# Reading a minibinder interface on a Parcubacteria receiver-domain protein, edit by edit

Target, the cyclic-phosphate processing receiver domain-containing protein from the Parcubacteria group (possibly one domain of it): MKIFLDDQAWGDVREARVPRGWRVAVNFAEFKALIEESYETGDKVEAISFDNDLGEGSGELIEGVEIMKWLSERYPEIFRPEVEITVHSENVEAKRNMLGKIKFWQERVDELIAAKDRPDPWNELKVK

Starting minibinder, 77 residues: KSIKELMKELKEKVEEFKKYFLENGVSEELLEDVEEVMEEIVDEIDFDELSKEDRELFFDYYYYFVNIRDKYEELQQ

Predicted starting complex, target first:
């Protein structure tokens, strides 16, 4: 599965922006649904291309970098080097920030996975 | 701030959170303080200057506070 996250990738613009054979998510809800479909069907994520500026079309005002953070929190294994993660944002500063976070997580993916799998050291701490 | 100063700050914020939590449950303000420091650490290029123990501790905090945030928001519904 190859995922293109972009709130502009619909209608006439979709064919011009989205590479052939890629799935489109225009907001966070659609992105989550594609990730869940990948795990349910075994159609593993091979590539993701992120935009940061998800506008009013997203059902919730959220930036692409926040969706990227959500991915590291829930599915750190997607940051393994065989997954191609890119940024197509026209916002130069947002693109640089997102590329920096990708590098951080990809370089430390095994530590992320190991930490997520470790038992909670504070099992006695309960949320009331 | 250096990565070592940020890691010290993280440990201090986690202790503040823990002390309040044991008596009162989650303080969202203290949770936000921890989350902010962790975000600053993720942006730092000198993360590998931390000891192995502190790198592992950072990632343990990372996922622990993800779980705390999730449960806190679930209870707010």
């Amino acid at each position: 599965m190859k995922i293109f996250l972009d709130d502009q990738a619909w209608g006439d613009v979709r064919e011009a922006r989205v590479p052939r054979g890629w799935r489109v998510a225009v907001n966070f809800a659609e992105f989550k649904a594609l990730i869940e479909e990948s795990y349910e069907t075994g159609d593993k994520v091979e590539a993701i291309s992120f935009d940061n500026d998800l506008g009013e079309g997203s059902g919730e005002l959220i930036e692409g970098v926040e969706i990227m953070k959500w991915l590291s929190e829930r599915y750190p294994e997607i940051f393994r080097p065989e997954v191609e993660i890119t940024v197509h944002s026209e916002n130069v500063e947002a693109k640089r920030n997102m590329l920096g976070k990708i590098k951080f997580w990809q370089e430390r993916v095994d530590e992320l996975i190991a930490a997520k799998d470790r038992p909670d050291p504070w099992n006695e701490l309960k949320v009331k | 701030k250096s990565i070592k100063e940020l890691m010290k700050e993280l440990k201090e914020k986690v202790e503040e959170f823990k002390k309040y939590f044991l008596e009162n449950g989650v303080s969202e303000e203290l949770l936000e303080d921890v989350e902010e420091v962790m975000e600053e650490i993720v942006d730092e290029i000198d993360f590998d200057e931390l000891s192995k123990e502190d790198r592992e501790l950072f990632f343990d905090y990372y996922y622990y506070f993800v779980n705390i945030r999730d449960k806190y928001e679930e209870l707010q519904q």

The site on the target has two parts. One is a helical surface: K69, S72, E73 and R74 on one helix, K101, F104 and W105 nearby, then R108, E111, L112, A115 and K116. The other is the loop after it, from R118 to K128, with W122 as its big aromatic. Much of the helical surface is basic or greasy.

The binder covers this with three helices. In the starting model, helix 1 put V14 on target W122 and F21 on the end of the loop. Helix 2 offered E39 to K69 and K101, and D43 to K101. F47 and D48, in the next loop, met F104 and R108. Helix 3 did the most, with F59 against F104, R108, E111 and L112, and Y62 and Y63 around S72 and E73.

Nobody has measured binding here: every structure and every effect below comes out of a predictive model. Each round's edits were made on the best design so far, which I'll call the parent.

## Round 1: E56K and N67R

Here E56K and N67R, both on helix 3, are examined together. Binding to the target is predicted to be enhanced by the pair, so both were carried forward. E56 had only grazed target R118, while K56 lay against it despite the like charges. N67 had no steady partner, and R67 formed a salt bridge with target D120. Y64 also gained a side-chain H-bond to the backbone of target L125. The new charge pairing with D120 is a plausible reason, though the two edits were never separated.

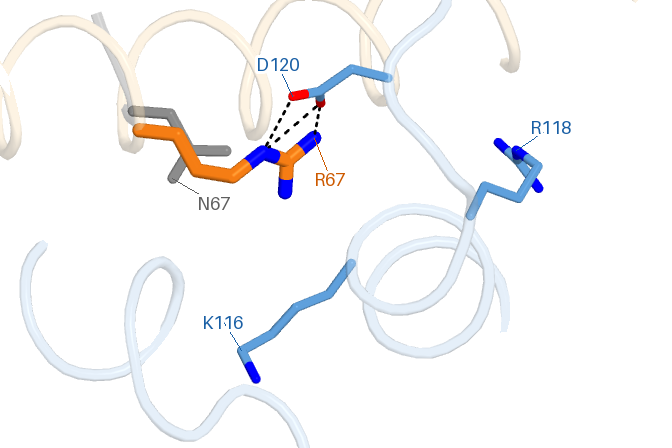
Close-up of N67R with target residues K116, R118 and D120; the old side chain is gray, the new one orange and the target blue. The close-ups each come from a single predicted structure, whose polar contacts are dashed; only those that persist from model to model count as bonds in the text.

## Round 2: L22E, K56L, Y62Q and L75M

After L22E, K56L, Y62Q and L75M, the binder is expected to show a large loss in affinity relative to the parent, which stayed as it was. In the parent, L22 on helix 1 packed on target L125. On helix 3, Y62 H-bonded to S72 and lay on E73 and W105, K56 rested on R118, and L75 made only slight contact with the loop's end. With all four changed, the model found no docking it could trust, so the new contacts can't be read. Q62 gives up an aromatic ring and E22 puts charge where a greasy residue sat; either may have hurt.

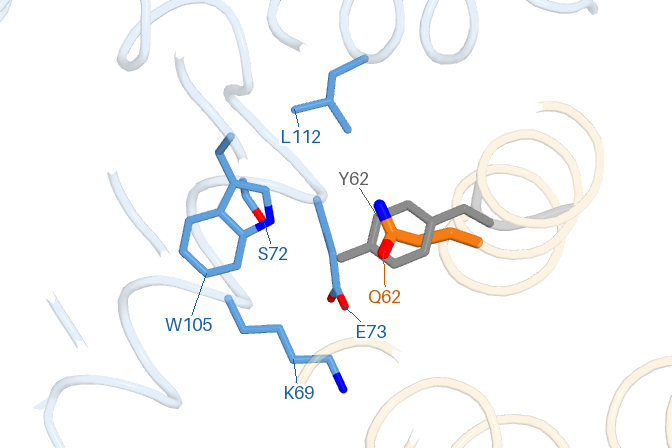
Close-up of Y62Q with target residues K69, S72, E73, W105 and L112.

## Round 3: F21W, F59H, V66T and K71L

Now, when it comes to F21W, F59H, V66T and K71L, binding to the target is predicted to get much worse, and the parent was kept. F21 on helix 1 had packed on target L125, K126 and V127. On helix 3, F59 covered R108, E111 and L112, V66 sat on E73, and K71 touched V127. No reliable placement came back for the edited design. H59 is smaller and more polar than phenylalanine, a likely poor swap beside L112, but the blame can't be divided among four edits.

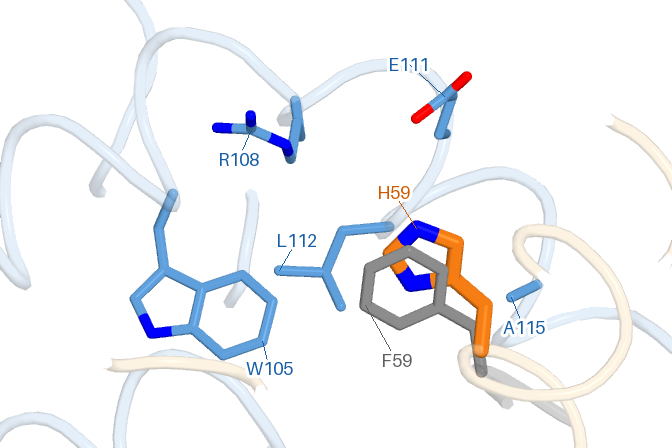
Close-up of F59H with target residues W105, R108, E111, L112 and A115.

## Round 4: K18W, F47Y, D48W and K71M

Re: K18W, F47Y, D48W and K71M on this binder, the model has it binding the target far more loosely. None was kept. On helix 1, W18 held target W122 but dropped L125. In the loop after helix 2, F47 had packed on F104 and R108 and D48 had bridged R108; Y47 and W48 had no steady partner. M71 on helix 3 left V127 and only brushed L125. Losing the acid opposite R108 probably mattered, since tryptophan can't replace that charge.

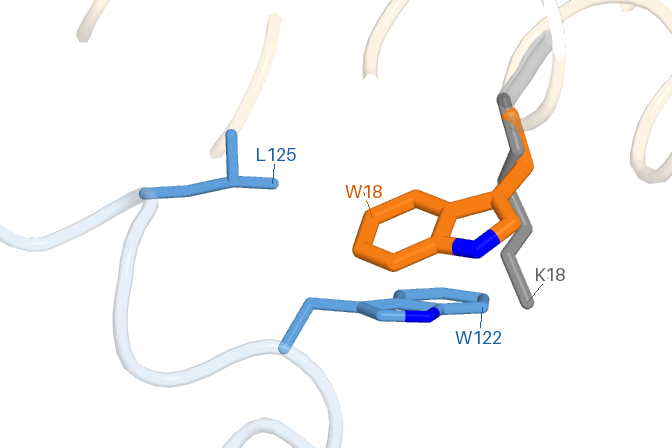
Close-up of K18W with target residues W122 and L125.

## Round 5: V26I, F59K, Y63F and L75E

Here V26I, F59K, Y63F and L75E are examined. Binding to the target is predicted to be strongly diminished by the set, so the parent stood. V26, in the loop after helix 1, and L75, near the end of helix 3, had made only marginal contacts. F59 and Y63 were central: F59 on R108, E111 and L112, and Y63 on E73, L112, A115 and K116, with an H-bond to the backbone of S72. The edited design had no dependable pose. K59 places a positive charge near target R108 in place of an aromatic ring, which is a reasonable suspect.

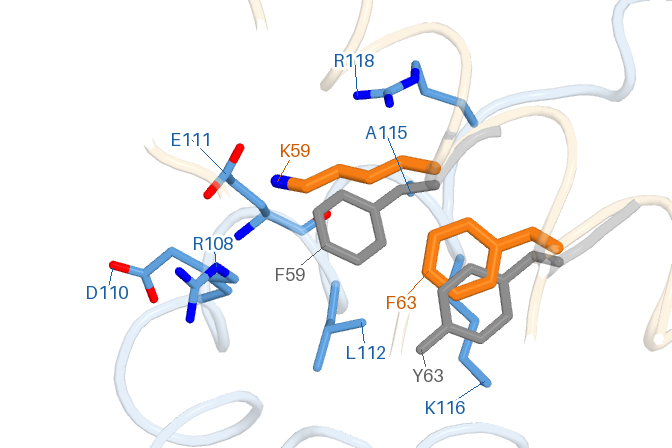
Close-up of Y63F and F59K, with the variant laid onto the earlier design's pose, near target residues R108, E111, L112, A115 and K116.

## Round 6: K56E and F65Y

After K56E and F65Y, the binder is predicted to show a loss in affinity relative to the parent, and neither edit was kept. Both sit on helix 3. K56 had lain along target R118; E56 met it only through a backbone H-bond. F65 had packed on W122, and Y65 had no steady contact. Y64 lost its H-bond to L125, while E35 gained a salt bridge with K69. The added hydroxyl may have made position 65 less suited to W122, but the contacts don't settle which edit cost more.

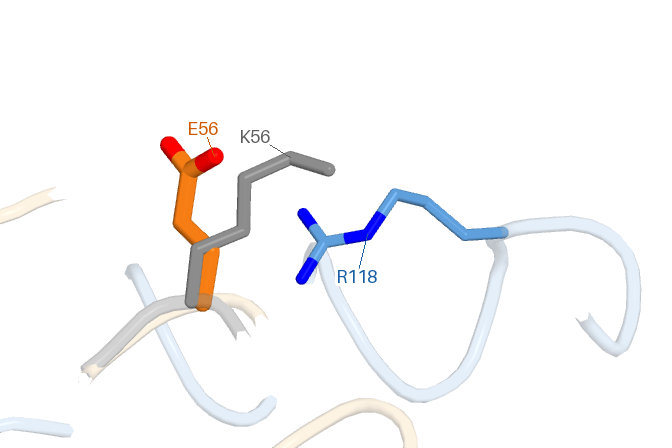
Close-up of K56E with target residue R118.

## Round 7: E39R and D48E

Now, when it comes to E39R and D48E, binding to the target is predicted to get worse, so the parent was unchanged. On helix 2, E39 had bridged target K69, and R39 held nothing steadily. In the following loop, E48 kept the salt bridge with R108 that D48 had made. The likelier problem is R39, which brings a positive charge to a lysine. Contacts from K18, L22 and Y64 to L125 also went.

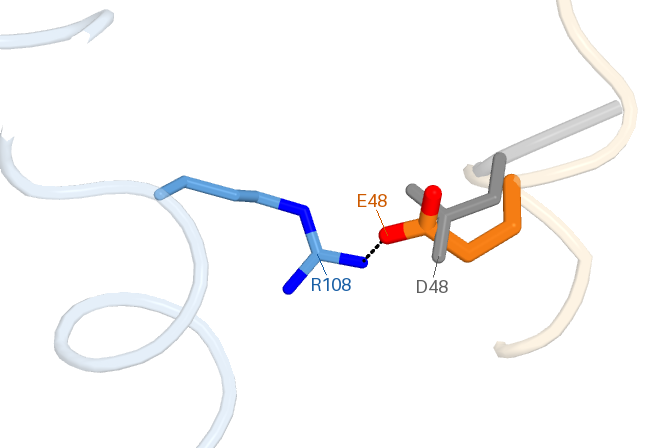
Close-up of D48E with target residue R108.

## Round 8: F47M and I68Y

Re: F47M and I68Y on this binder, it is modelled as binding the target much more loosely, and both were dropped. F47, in the loop before helix 3, had packed on target F104 and R108; M47 kept only F104. On helix 3, Y68 stayed on V127, as I68 had. F21 and L22 on helix 1 each lost a contact with the loop's end. The flat ring of phenylalanine probably suited F104 and R108 better than a flexible methionine.

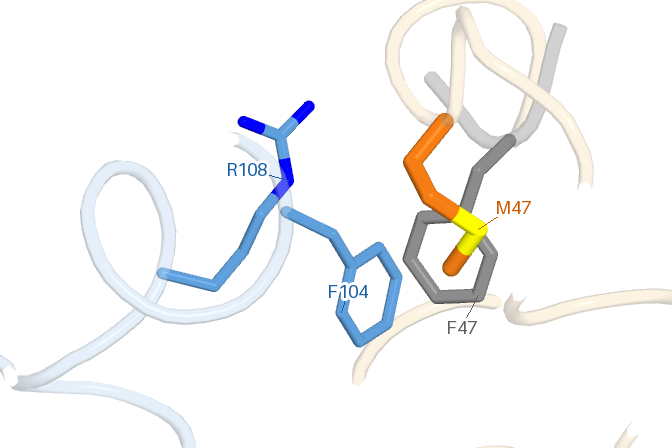
Close-up of F47M with target residues F104 and R108.

## Round 9: V14Y, V42W, K56W and Y63V

Here V14Y, V42W, K56W and Y63V are examined. Binding to the target is predicted to be greatly diminished by them, and the parent carried on. The whole pose shifted. On helix 1, Y14 lost W122. On helix 2, W42 left F104 for K69 and K101, keeping W105. On helix 3, W56 moved from R118 to E111, and V63 kept only A115 of the four residues Y63 had covered. D43 also lost its bridge to K101. Bulk at 42 and too little at 63 could both have contributed.

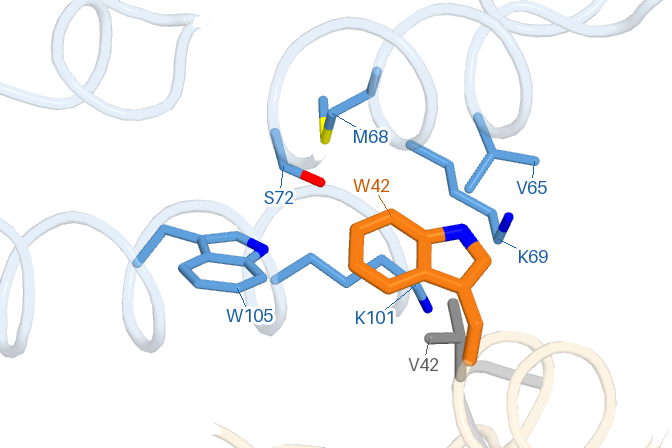
Close-up of V42W, with the old binder laid onto the new pose, near target residues K69, K101 and W105.

## Round 10: K18N and R67L

After K18N and R67L, the binder is expected to show a loss in affinity relative to the parent, which was retained. On helix 1, K18 had packed on target W122 and L125, and N18 scarcely reached L125. On helix 3, R67 had bridged D120, and L67 found no steady partner. Leucine can't answer an acid's charge, so the lost bridge is a fair part of the explanation.

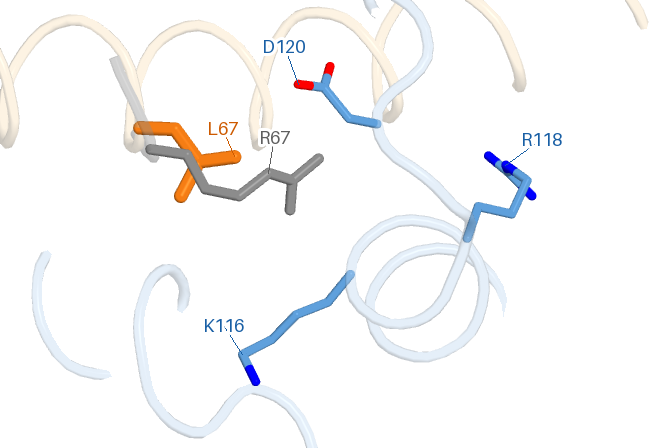
Close-up of R67L with target residues K116, R118 and D120.

## Round 11: F17L, K18H, Y63F and L75E

Now, when it comes to F17L, K18H, Y63F and L75E, binding to the target is predicted to get better, and all four joined the parent. On helix 1, position 17 had no steady contact before or after, and H18 kept W122 while giving up L125. On helix 3, F63 lost the H-bond to S72 but still covered E73, L112, A115 and K116, and E75 just grazed K128. Elsewhere, E35 bridged K69, E39 added K101, and F58 reached F104. Y63F and L75E had also appeared in round 5, so neither rules out a good prediction. The extra charge pairs may explain the gain, but no single edit can claim it.

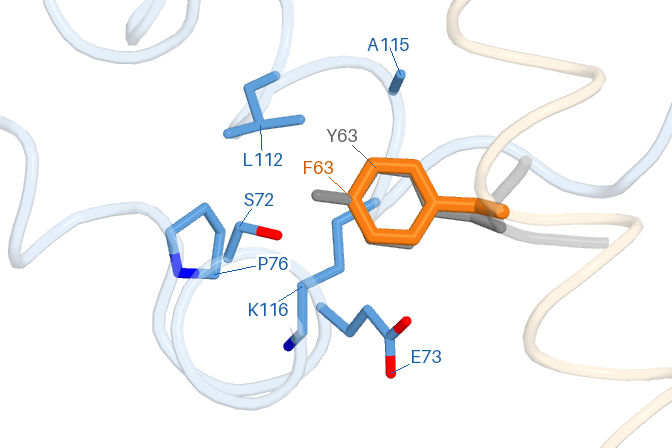
Close-up of Y63F with target residues S72, E73, L112, A115 and K116.

## Round 12: H18W, D48Y, F59L and D60W

Re: H18W, D48Y, F59L and D60W on this binder, the prediction is far looser binding to the target, and the parent held. H18 had sat on W122, D48 had bridged R108, F59 had covered F104, R108, E111 and L112, and D60 on helix 3 had bridged R118. The model could not place the edited binder with any assurance. Two acids facing arginines were lost at once, a plausible cause.

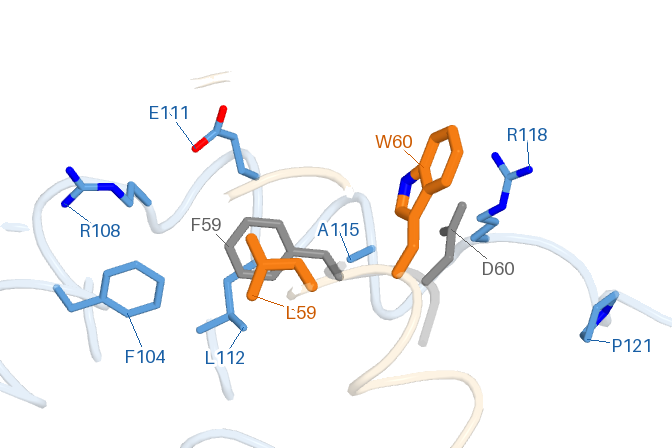
Close-up of F59L and D60W with target residues F104, R108, E111, L112 and R118.

## Round 13: E39T, K56Q, F59L and R69N

Here E39T, K56Q, F59L and R69N are examined. Binding to the target is predicted to be sharply diminished by the group, and none was kept. T39 lost both lysines, K69 and K101. Q56 hardly met R118. L59 held E111 and A115 but no longer F104, R108 or L112. On helix 3, R69 had bridged E73, and N69 had no steady contact. Missing charges and a smaller residue at 59 fit the result, without showing which weighed most.

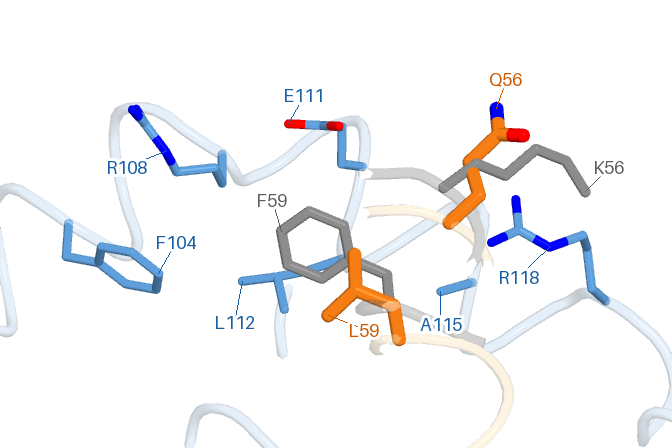
Close-up of F59L and K56Q with target residues F104, R108, E111, L112 and R118.

## Round 14: R67H and R69E

After R67H and R69E, the binder is predicted to show a loss in affinity relative to the parent, which remained in place. R67 had by now moved to side-chain H-bonds with the backbones of K116 and R118; H67 packed on W122 instead. R69 had bridged target E73, and E69 set acid beside acid. The pose shifted, and V14 and H18 both came off W122. Repulsion at E73 is a likely contributor.

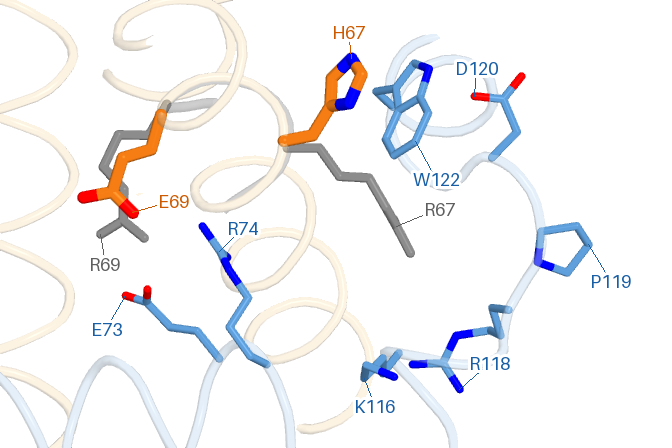
Close-up of R67H and R69E with target residues E73, K116, R118 and W122.

## Round 15: E15F, H18V, L22N and F59Y

Now, when it comes to E15F, H18V, L22N and F59Y, binding to the target is predicted to get much worse, so the parent was kept. On helix 1, F15 merely skimmed L125, V18 packed on W122 and L125, and N22 nearly lost K126. On helix 3, Y59 kept R108, E111 and L112 but not F104. R67 swapped its backbone H-bonds for a bridge to D120. A polar hydroxyl at 59 may fit poorly near F104, though these contact changes look modest for so large a drop.

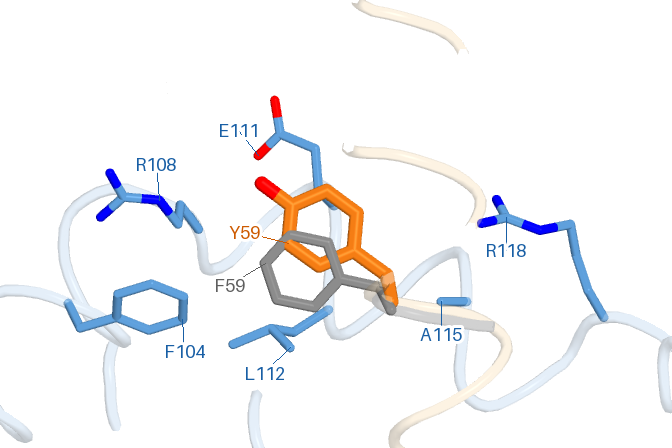
Close-up of F59Y with target residues F104, R108, E111 and L112.

## Round 16: H18K and Y62W

Re: H18K and Y62W on this binder, it is predicted to bind the target more loosely, and both were set aside. K18 still packed on W122. On helix 3, W62 stayed on E73 and gained W105, but lost L112 and the H-bond to S72. Tryptophan has no hydroxyl to replace tyrosine's, which may be part of the cost. V14 also left W122, and F58 left F104.

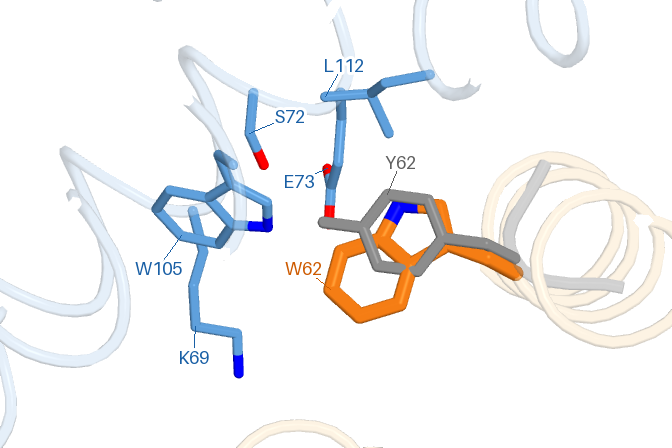
Close-up of Y62W with target residues S72, E73, W105 and L112.

## Round 17: E39D, K56R, Y64R and R67K

Here E39D, K56R, Y64R and R67K are examined. Binding to the target is predicted to be much diminished by them, and the parent was left alone. D39, with its shorter side chain, kept K69 but not K101. R56 met R118 just as K56 had. R64 bridged D120 and packed on W122 and L125, while K67 gave up its backbone H-bonds for L125. Some contacts were gained, so the size of the drop isn't fully explained; the lost pairing with K101 is one candidate.

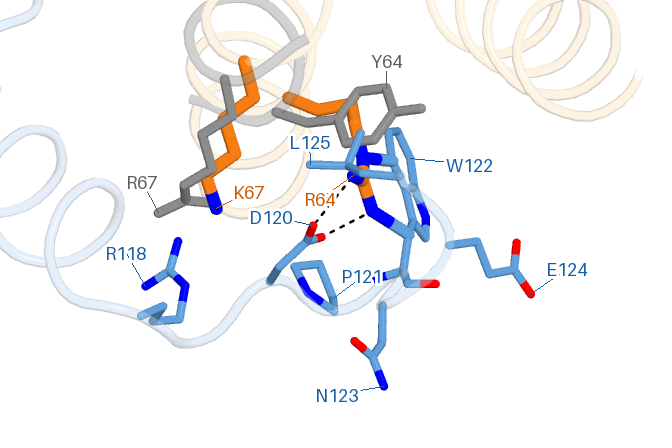
Close-up of Y64R and R67K with target residues R118, D120, W122 and L125.

## The design that came out on top

The best design overall was the parent from round 11, carrying E56K, N67R, F17L, K18H, Y63F and L75E. It is predicted to bind far better than the starting design, with a confidently modelled interface.

Final design: KSIKELMKELKEKVEELHKYFLENGVSEELLEDVEEVMEEIVDEIDFDELSKEDRKLFFDYYFYFVRIRDKYEEEQQ

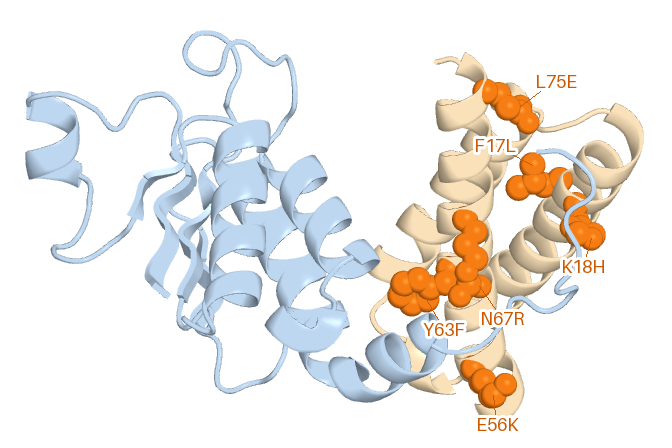
The whole final complex, with the target in pale blue, the binder in pale orange and the side chains that differ from the start as orange spheres.

## What this target wants from a binder

The predictions favor acids facing the target's basic patch. E39 paired with K69 and K101, and Arg, Thr and Asp there all came in losing sets. D43 and D60 sit opposite K101 and R118. D48 faces R108; Glu kept that bridge, while Trp and Tyr went with large losses.

They also favor aromatics along helix 3. Position 59 looks best as Phe: His, Lys, Leu and Tyr all appeared in heavily losing groups, though never alone. F47 looks similar, with Tyr and Met doing poorly in company. Position 62 seems to want Tyr, for both its ring and its H-bond to S72. Position 63 tolerated Tyr or Phe, while the small Val came with a big loss.

Arginine at 67 is favored for reaching D120 or the backbones of K116 and R118; Leu, His and Lys all sat in losing sets. Arginine at 69 suits E73, where an acid would repel. Position 18 is less clear, since Lys and His both served in parents and both touched W122.

What to avoid, then, is positive charge near K69, acid near E73, and small or polar stand-ins for the central aromatics. Most edits were tested in groups, so these are leanings to test one at a time.